The nanobody covered a largely nonpolar surface of a bacterial nuclear transport factor 2 family protein, made up of one face of a helix, part of a sheet and the surrounding loops. All structures and binding changes described here were computed, and none was measured.

Target sequence: MTRHSSAAQSVASAVHTRLLTNRQVVEDFLDLINREGRVRDAFERHVGEEYIQHSPGVANGREAAIELLTGFVSSPGFAPVVKRIVSDHDVVVTFMHLVIDSHPGGLAVVDIWRLNDSKIVEHWDVVQAVPSTSANGNSMF

Starting nanobody: QVQLQESGGGLVQPGGSLRLSCAASGSISSFVFMGWYRQPPGKQREWVATIILQIIELYADSVKGRFAISRDNAKNTVYLQMNDLKPEDTAVYYCNAHRGSDSSWGQGTQVTVSS

Predicted starting complex, target first:
Amino acid sequence: MTRHSSAAQSVASAVHTRLLTNRQVVEDFLDLINREGRVRDAFERHVGEEYIQHSPGVANGREAAIELLTGFVSSPGFAPVVKRIVSDHDVVVTFMHLVIDSHPGGLAVVDIWRLNDSKIVEHWDVVQAVPSTSANGNSMF
Amino acid sequence: QVQLQESGGGLVQPGGSLRLSCAASGSISSFVFMGWYRQPPGKQREWVATIILQIIELYADSVKGRFAISRDNAKNTVYLQMNDLKPEDTAVYYCNAHRGSDSSWGQGTQVTVSS
């Protein structure tokens, strides 16, 4: 793209901004948090000015989420493994197994992220303990 | 580091109830994991219950349906309600909290269930 008309300049601008899909946004967000422990940086990069929280275990607002996630990522043996990611329209759903040393059976976590203009603006979750037994003999993952 | 102090232990008859408290020296609102462990006489310490993300309750199989963990962030306190107590529940009960690498244990409180 070496020449610009009005339409060509609009295409070039989109290319230069490095368009991320909603899935890629959530993947980078979770990578910053889960692998790098950079919770505040993840929120600054990927979370919008509004952040609507539906998890009953988290107080409203970005700072409450940052504080609690920072506590999680710093836990000894923190080892989240994302098992599935599904993206549809403005929603990304992630399913993960979250383990720490003190609770090696861990948690099954489903997060639902809504994005607007490539920013996370709303969050829900469903969380349960991973049981030691199963009626079907399969893991939850 | 937060400092934890247990209270509420004592002597109780089988079938009785006790409520343990774990008071923290500071705010517990950011603590992801808070819980109770116990050490029966002559045995290793064993896990009893954990409250995660302020609402997710996990219990050892031996206490399910009899014990209930809860927390009150305004009072910086975690509770263990123990009902239908059995002689096997006799132990020193310890409170534990961790937030990342910050991990704290209380001094313990003795629970004795006499047959």
């Amino acid at each position: 793209m070496t020449r610009h008309s009005s339409a060509a300049q609009s295409v070039a601008s989109a290319v230069h901004t490095r368009l991320l899909t909603n899935r890629q946004v959530v993947e980078d967000f979770l990578d910053l948090i889960n692998r790098e422990g950079r919770v505040r940086d993840a929120f600054e990069r990927h979370v919008g000015e509004e952040y609507i929280q539906h998890s009953p275990g988290v107080a409203n607002g970005r700072e409450a989420a940052i504080e609690l996630l920072t506590g999680f990522v710093s836990s000894p043996g923190f080892a989240p493994v994302v098992k599935r990611i599904v993206s549809d329209h403005d929603v990304v759903v992630t399913f993960m197994h979250l383990v720490i040393d003190s609770h090696p059976g861990g948690l099954a976590v489903v997060d639902i992220w809504r994005l607007n203009d490539s920013k996370i603006v709303e969050h829900w979750d469903v969380v349960q303990a991973v049981p030691s037994t199963s009626a079907n003999g399969n893991s939850m993952f | 580091q937060v400092q934890l102090q247990e209270s509420g232990g004592g002597l109780v008859q089988p079938g009785g109830s006790l409520r343990l408290s774990c008071a923290a020296s500071g705010s517990i609102s950011s603590f992801v994991f808070m819980g109770w462990y116990r050490q029966p006489p002559g045995k290793q310490r064993e896990w009893v219950a954990t409250i995660i993300l302020q609402i997710i309750e996990l219990y050892a199989d031996s206490v399910k349906g009899r014990f209930a963990i809860s927390r009150d962030n305004a009072k910086n306190t975690v509770y263990l309600q123990m009902n239908d107590l059995k002689p096997e529940d006799t132990a020193v009960y310890y409170c534990n909290a961790h937030r990342g690498s910050d991990s704290s244990w209380g001094q313990g409180t003795q629970v004795t269930v006499s047959s």

Residues are numbered sequentially along each chain, not by an antibody scheme. Each candidate was made from the template, the best design up to that point.

## Candidate 1: T50N/I56F

In CDR2, Thr50 hydrogen-bonded to and lay against target His103, while Ile56 rested on target Val127. Predicted binding was reduced. The model could not place this candidate reliably, so its contacts were unknown, though asparagine may have fitted the histidine less well.

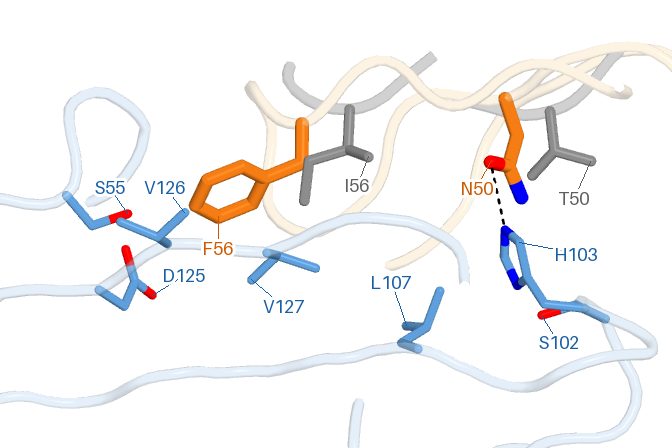
T50N/I56F near target His103 and Val127, with old side chains gray, new ones orange and target residues blue. Only one of the repeated predictions is pictured each time, with dashes for its possible hydrogen bonds; the text goes by what most predictions agree on, which may be fewer bonds.

## Candidate 2: S30V/H98D

CDR1's Ser30 hydrogen-bonded to target Glu67, and CDR3's His98 grazed target Ile100 and Ser102. Predicted binding was essentially unchanged, and the template was kept. Val30 still met the glutamate without the hydrogen bond, and Asp98 made no lasting contact, suggesting that neither original interaction mattered much.

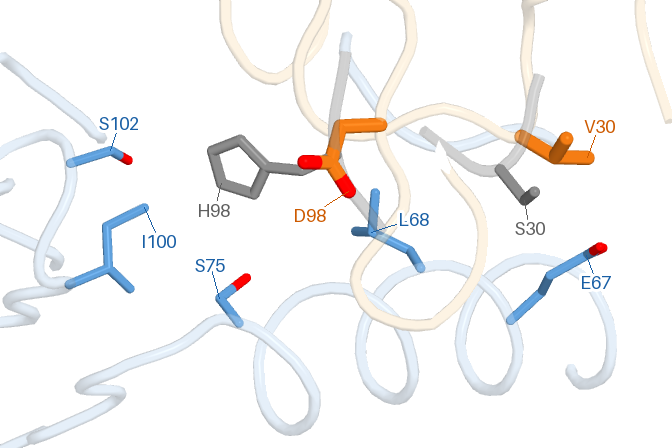
S30V/H98D with target Glu67, Ile100 and Ser102.

## Candidate 3: V32W/L53V/G100S

The binder's Val32 sat on Leu68, Gly71 and Phe72 of the target helix, and its Leu53 shared Phe72. CDR3's Gly100 skimmed target Gly71 and Ser74 through Pro76. Predicted affinity was much lower. No dependable pose emerged; tryptophan may have crowded the helix, but the edits could not be separated.

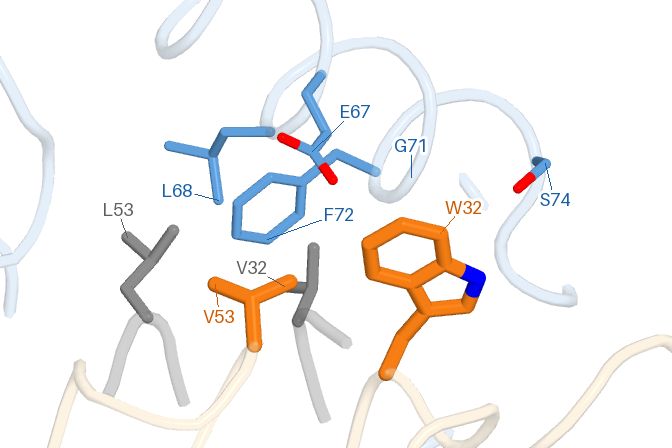
V32W/L53V beside target Leu68, Gly71 and Phe72.

## Candidate 4: Q54M/I56S/H98Y

Binder Ile56 leaned on target Val127, whereas Gln54 only brushed target Gly57 and Leu68, as His98 did target Ile100 and Ser102. These edits were predicted to impair binding severely. The complex was poorly defined, leaving lost nonpolar contact with Val127 as one possible cause.

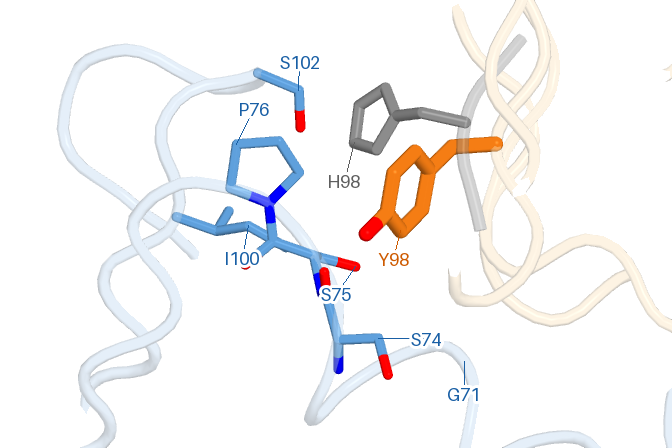
H98Y among target Ser75, Ile100 and Ser102.

## Candidate 5: S29G/I52T/L58A

In CDR2, Ile52 contacted target Leu107, and Leu58 spanned target His103 and Ala129. CDR1's Ser29 scarcely reached target Leu68. Predicted binding was weaker, with no trustworthy placement. Shrinking two hydrophobic side chains plausibly left the sheet less well covered.

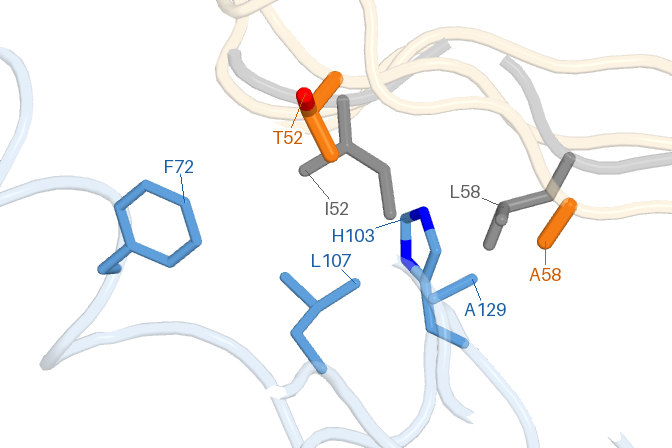
I52T/L58A facing target His103, Leu107 and Ala129.

## Candidate 6: S29N/F33T

In CDR1, Ser29 lay at the edge of target Leu68, and Phe33 nestled against target Phe72 and Ile100. The pair lowered predicted affinity. The new contacts were uncertain, but threonine was probably too short to replace the ring.

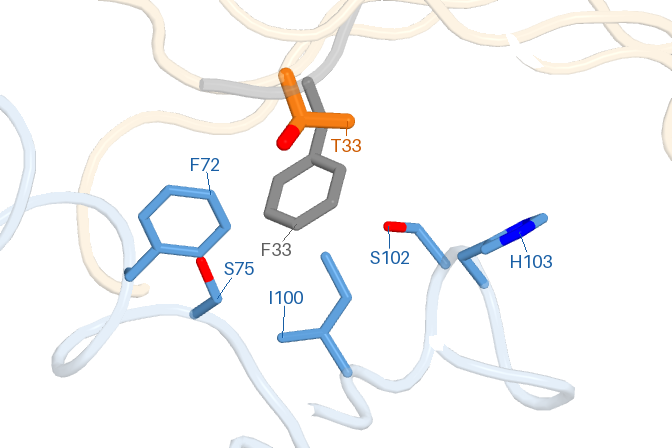
F33T near target Phe72, Ile100 and His103.

## Candidate 7: S30N/L53D

These edits replaced the binder's Ser30, hydrogen-bonded to target Glu67, and its Leu53, which abutted target Phe72. Predicted binding was greatly reduced, and no clear pose remained. A carboxylate is costly to remove from water, so Asp53 beside a nonpolar patch was the likelier cause.

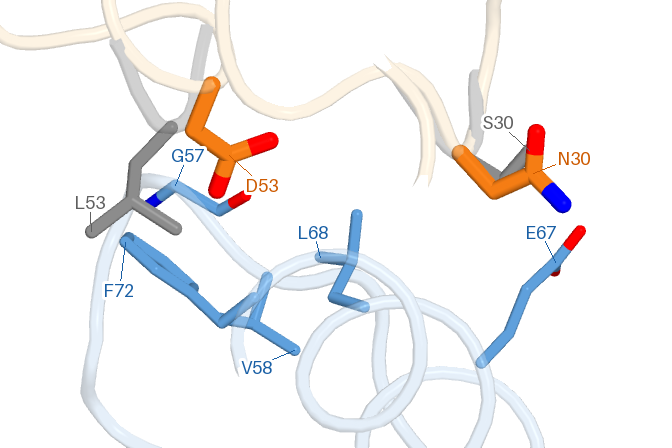
S30N/L53D laid onto the template's pose, near target Glu67, Leu68 and Phe72.

## Candidate 8: V32L/L53E/H98Y

Binder Val32 and Leu53 both met the target helix at Phe72, while His98 lightly touched target Ile100 and Ser102. Predicted binding was far weaker. Without a reliable structure, negative charge at position 53 was again a reasonable suspect, though no edit was isolated.

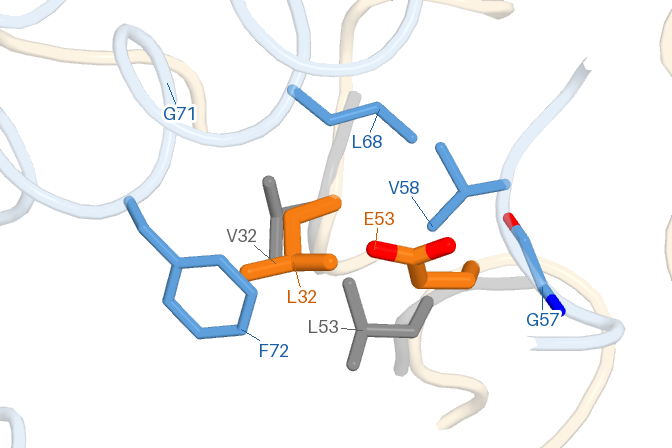
V32L/L53E laid onto the template's pose, beside target Leu68, Gly71 and Phe72.

## Candidate 9: S29I/T50Q/L53N

On the binder, Ser29 grazed target Leu68, Thr50 hydrogen-bonded to target His103, and Leu53 lay on target Phe72. The combination was predicted to impair binding. Its placement was unresolved; the longer glutamine may have disturbed the fit with the histidine.

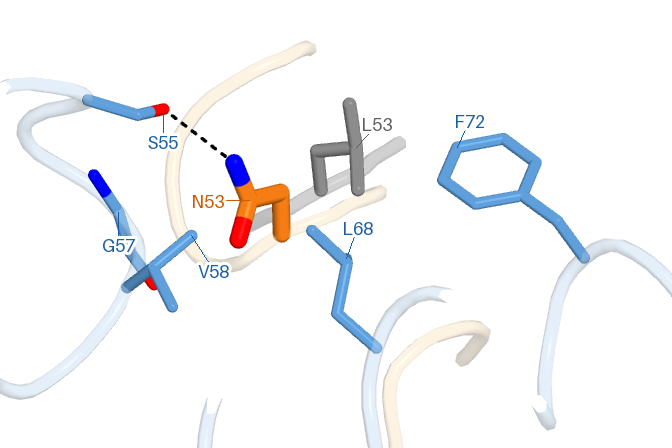
L53N near target Gly57, Leu68 and Phe72.

## Candidate 10: L53Y/G100D/S101R

Binder Leu53 contacted target Phe72, while CDR3's Gly100 and Ser101 skimmed the target around Ser74. Predicted affinity was lower, so the starting design remained the template. No convincing pose explained this, although all three edits added bulk near the helix.

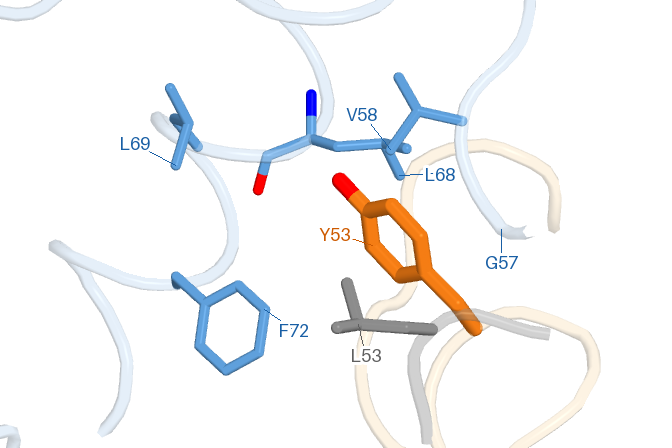
L53Y laid onto the template's pose, with target Gly57, Leu68 and Phe72.

## Candidate 11: V32L/I52L

Binder Val32 rested on target Leu68, Gly71 and Phe72, and binder Ile52 on target Leu107. Predicted binding was greatly improved, and this became the template.

Leu32 kept the same helix partners, while Leu52 switched to target Phe72. Elsewhere, framework Tyr37 gained a hydrogen bond to the backbone of target Ser102, and binder Trp47 and Leu58 reached target Ala129 and Gln128, respectively. Binder Leu53 lost its packing against Phe72, as did Ile56 against target Val127. Together the leucines seemed to reseat the nanobody, which suggested that V32L was not by itself the problem in candidate 8.

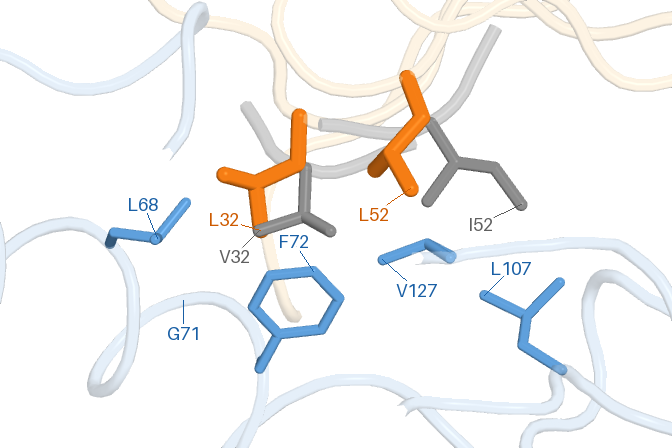
V32L/I52L with target Leu68, Gly71, Phe72 and Leu107.

## Candidate 12: L53A/I55T

CDR2's Leu53 now lay against target Gly57 and Leu68, and its Ile55 against target Pro56. Predicted binding was stronger, and both edits were carried forward. Ala53 only brushed its partners, Thr55 held the proline, and binder Ile56 regained target Val127. Smaller side chains may have let the loop settle onto the sheet.

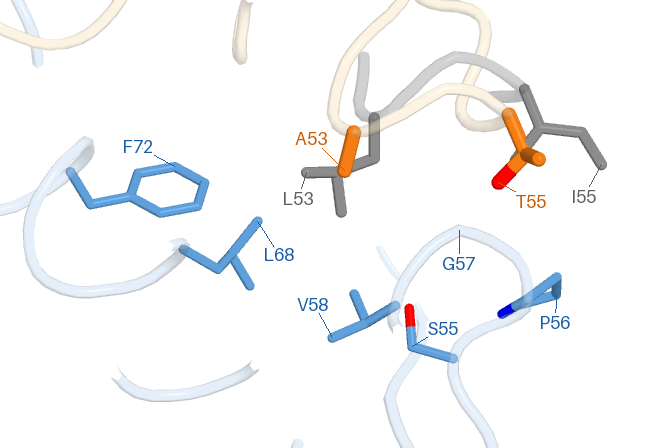
L53A/I55T beside target Pro56, Gly57 and Leu68.

## Candidate 13: F33M/I56T

Binder Phe33 fitted against target Phe72, Ile100 and His103, and Ile56 covered target Val127. With predicted binding about the same, the template stayed. Both new side chains made only glancing contacts, but binder His98 gained a hydrogen bond to target Ser75, which perhaps compensated.

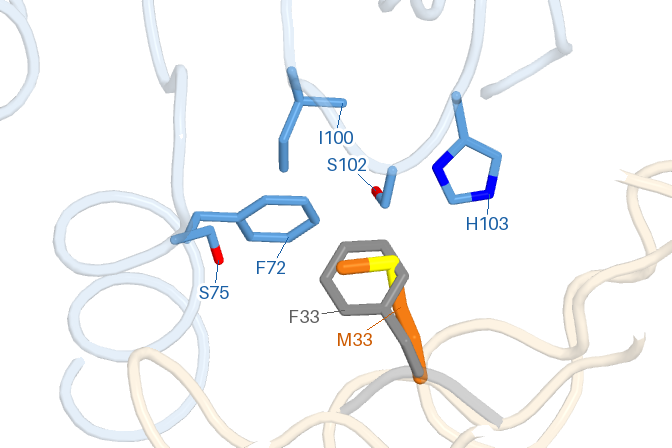
F33M among target Phe72, Ile100 and His103.

## Candidate 14: I56L/L58I

CDR2's Ile56 sat on target Val127, and its Leu58 on target Leu107 and Gln128. Exchanging these isomers sharply reduced predicted binding. Leu56 kept the valine, but Ile58 held only Leu107, and binder Thr55 lost target Pro56. Side-chain branching probably mattered here, although these modest losses did not fully explain so large an effect.

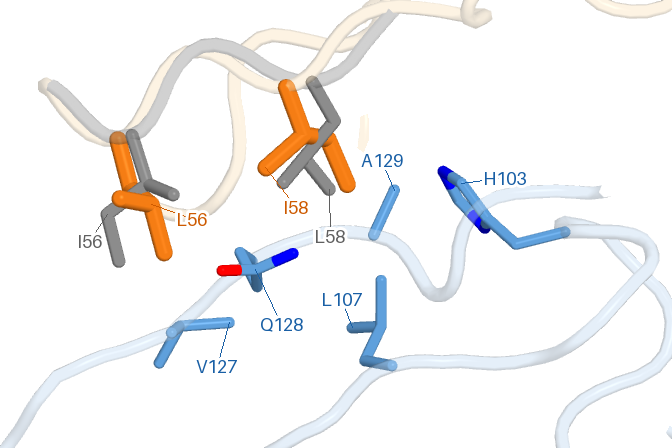
I56L/L58I over target Leu107, Val127 and Gln128.

## Candidate 15: M34L/H98Q/R99N

Binder Met34 had no stable contact with the target. In CDR3, His98 grazed target Ser75 and Ser102, and Arg99 formed a salt bridge with target Glu67. Predicted affinity was higher, and all three edits entered the template.

Leu34 stayed out of contact, Gln98 skimmed target Ser75, Pro76 and Ser102, and Asn99 just reached target Gly71. These contacts did not explain a gain that came despite losing the salt bridge; CDR3 may have adopted a more suitable shape.

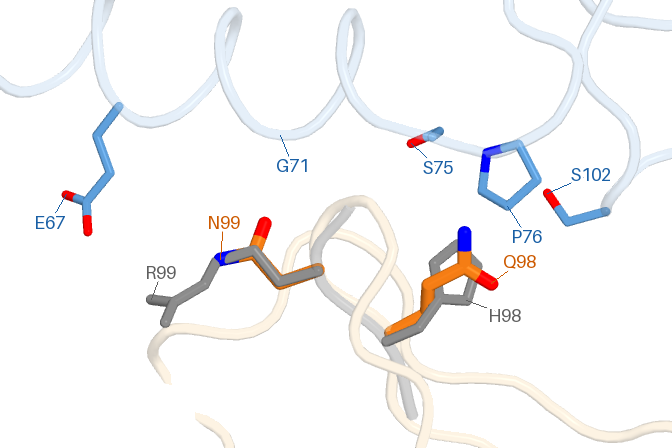
H98Q/R99N near target Glu67, Gly71, Ser75 and Ser102.

## Candidate 16: Q54R/T55A/S101Y

Binder Gln54 brushed target Gly57, Thr55 rested on target Pro56, and Ser101 shared a backbone hydrogen bond with target Ser74. Predicted binding was weaker.

Arg54 formed a salt bridge with target Glu67, Ala55 kept the proline, and Tyr101 lay on target Ser74 and Pro76. However, the backbone bond to Ser74 disappeared, along with one from binder Gly100 to target Gly71 and the contact of binder Trp47 with target Pro104. Those losses apparently outweighed the gains.

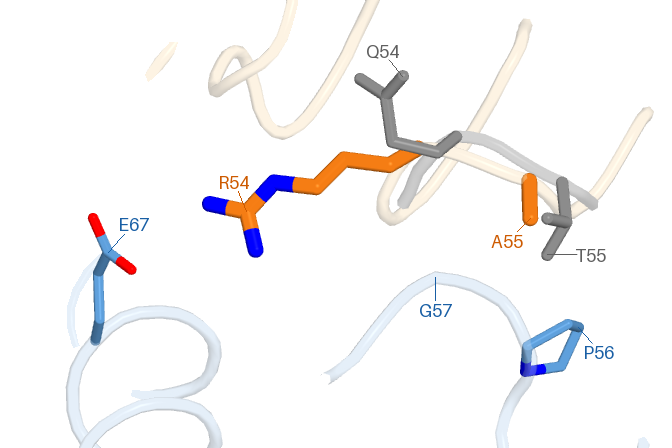
Q54R/T55A with target Pro56, Gly57 and Glu67.

## Candidate 17: F33Y/G100D

Binder Phe33 met target Phe72, Ile100 and His103, and the Gly100 backbone hydrogen-bonded to that of target Gly71. Predicted affinity was far lower, and the pose became unreliable. The added hydroxyl may have been buried unfavorably, or aspartate may have disrupted the close approach that glycine allowed.

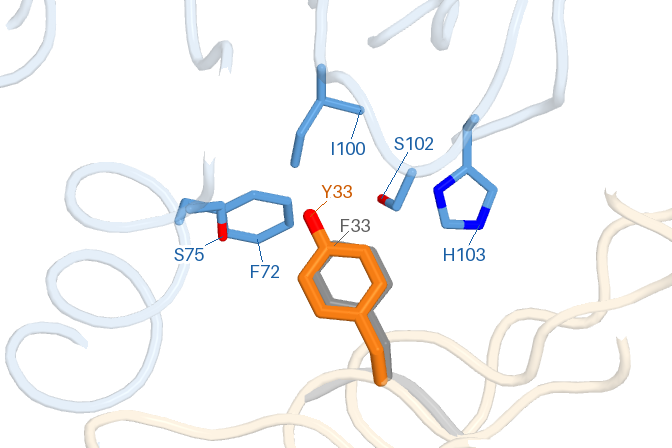
F33Y laid onto the template's pose, near target Phe72, Ile100 and His103.

## Candidate 18: T50I/Q54E/Y59L

In CDR2, Thr50 hydrogen-bonded to target His103, while Gln54 and Tyr59 lightly touched target Gly57 and Ala129, respectively. The edits were predicted to impair binding greatly, and left no well-defined complex. Isoleucine lacks threonine's hydroxyl, a plausible contributor, although position 50 was never edited alone.

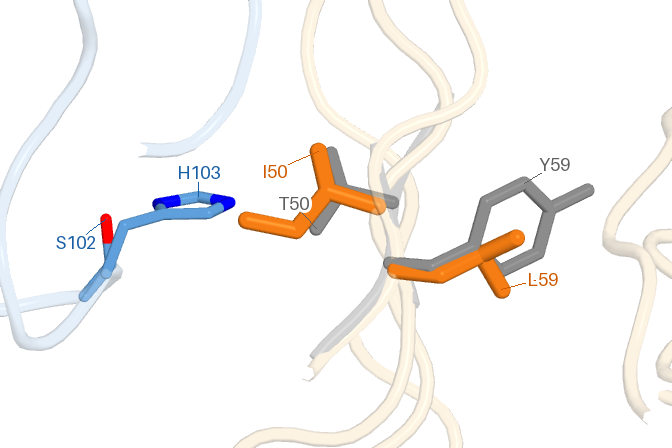
T50I/Y59L laid onto the template's pose, beside target Ser102 and His103.

## The resulting design

Candidate 15 was the best overall, carrying V32L/M34L/I52L/L53A/I55T/H98Q/R99N. Its interface was modelled with confidence, and its predicted binding was far stronger than the starting design's.

Final sequence: QVQLQESGGGLVQPGGSLRLSCAASGSISSFLFLGWYRQPPGKQREWVATILAQTIELYADSVKGRFAISRDNAKNTVYLQMNDLKPEDTAVYYCNAQNGSDSSWGQGTQVTVSS

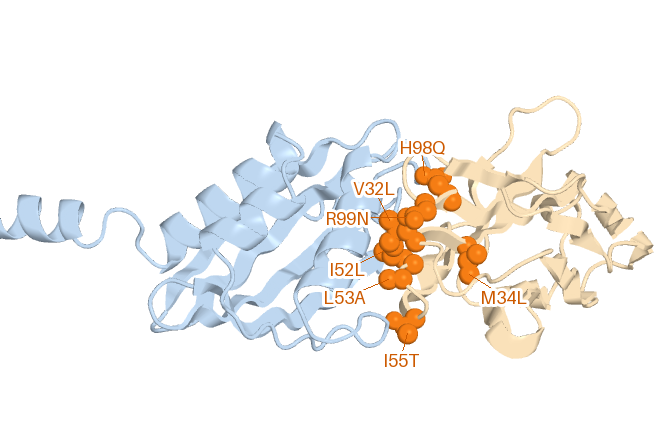
The whole final complex, with the target pale blue, the binder pale orange and side chains that differ from the start as orange spheres.

The predictions favored a hydrophobic cluster around target Phe72, supplied by binder Leu32, Phe33 and Leu52, with small residues at binder positions 53 and 55. Over the target's sheet they preferred binder Ile56 and Leu58 to the reverse arrangement, although Met33 with Thr56 was tolerated.

The favored polar contacts joined binder Thr50 to target His103, framework Tyr37 to the backbone of target Ser102, and the backbones of CDR3's small Gly100 and Ser101 to target Gly71 and Ser74. Framework Trp47 covered target His103, Pro104 and Ala129, while framework Asp61 lay on target Pro131 and hydrogen-bonded to target Ser132.

The predictions disfavored combinations that put an acid at binder position 53 or tryptophan at 32, replaced Thr50 or Leu58, or enlarged Gly100 or Ser101. Because edits always came in groups, each of these preferences remains an inference.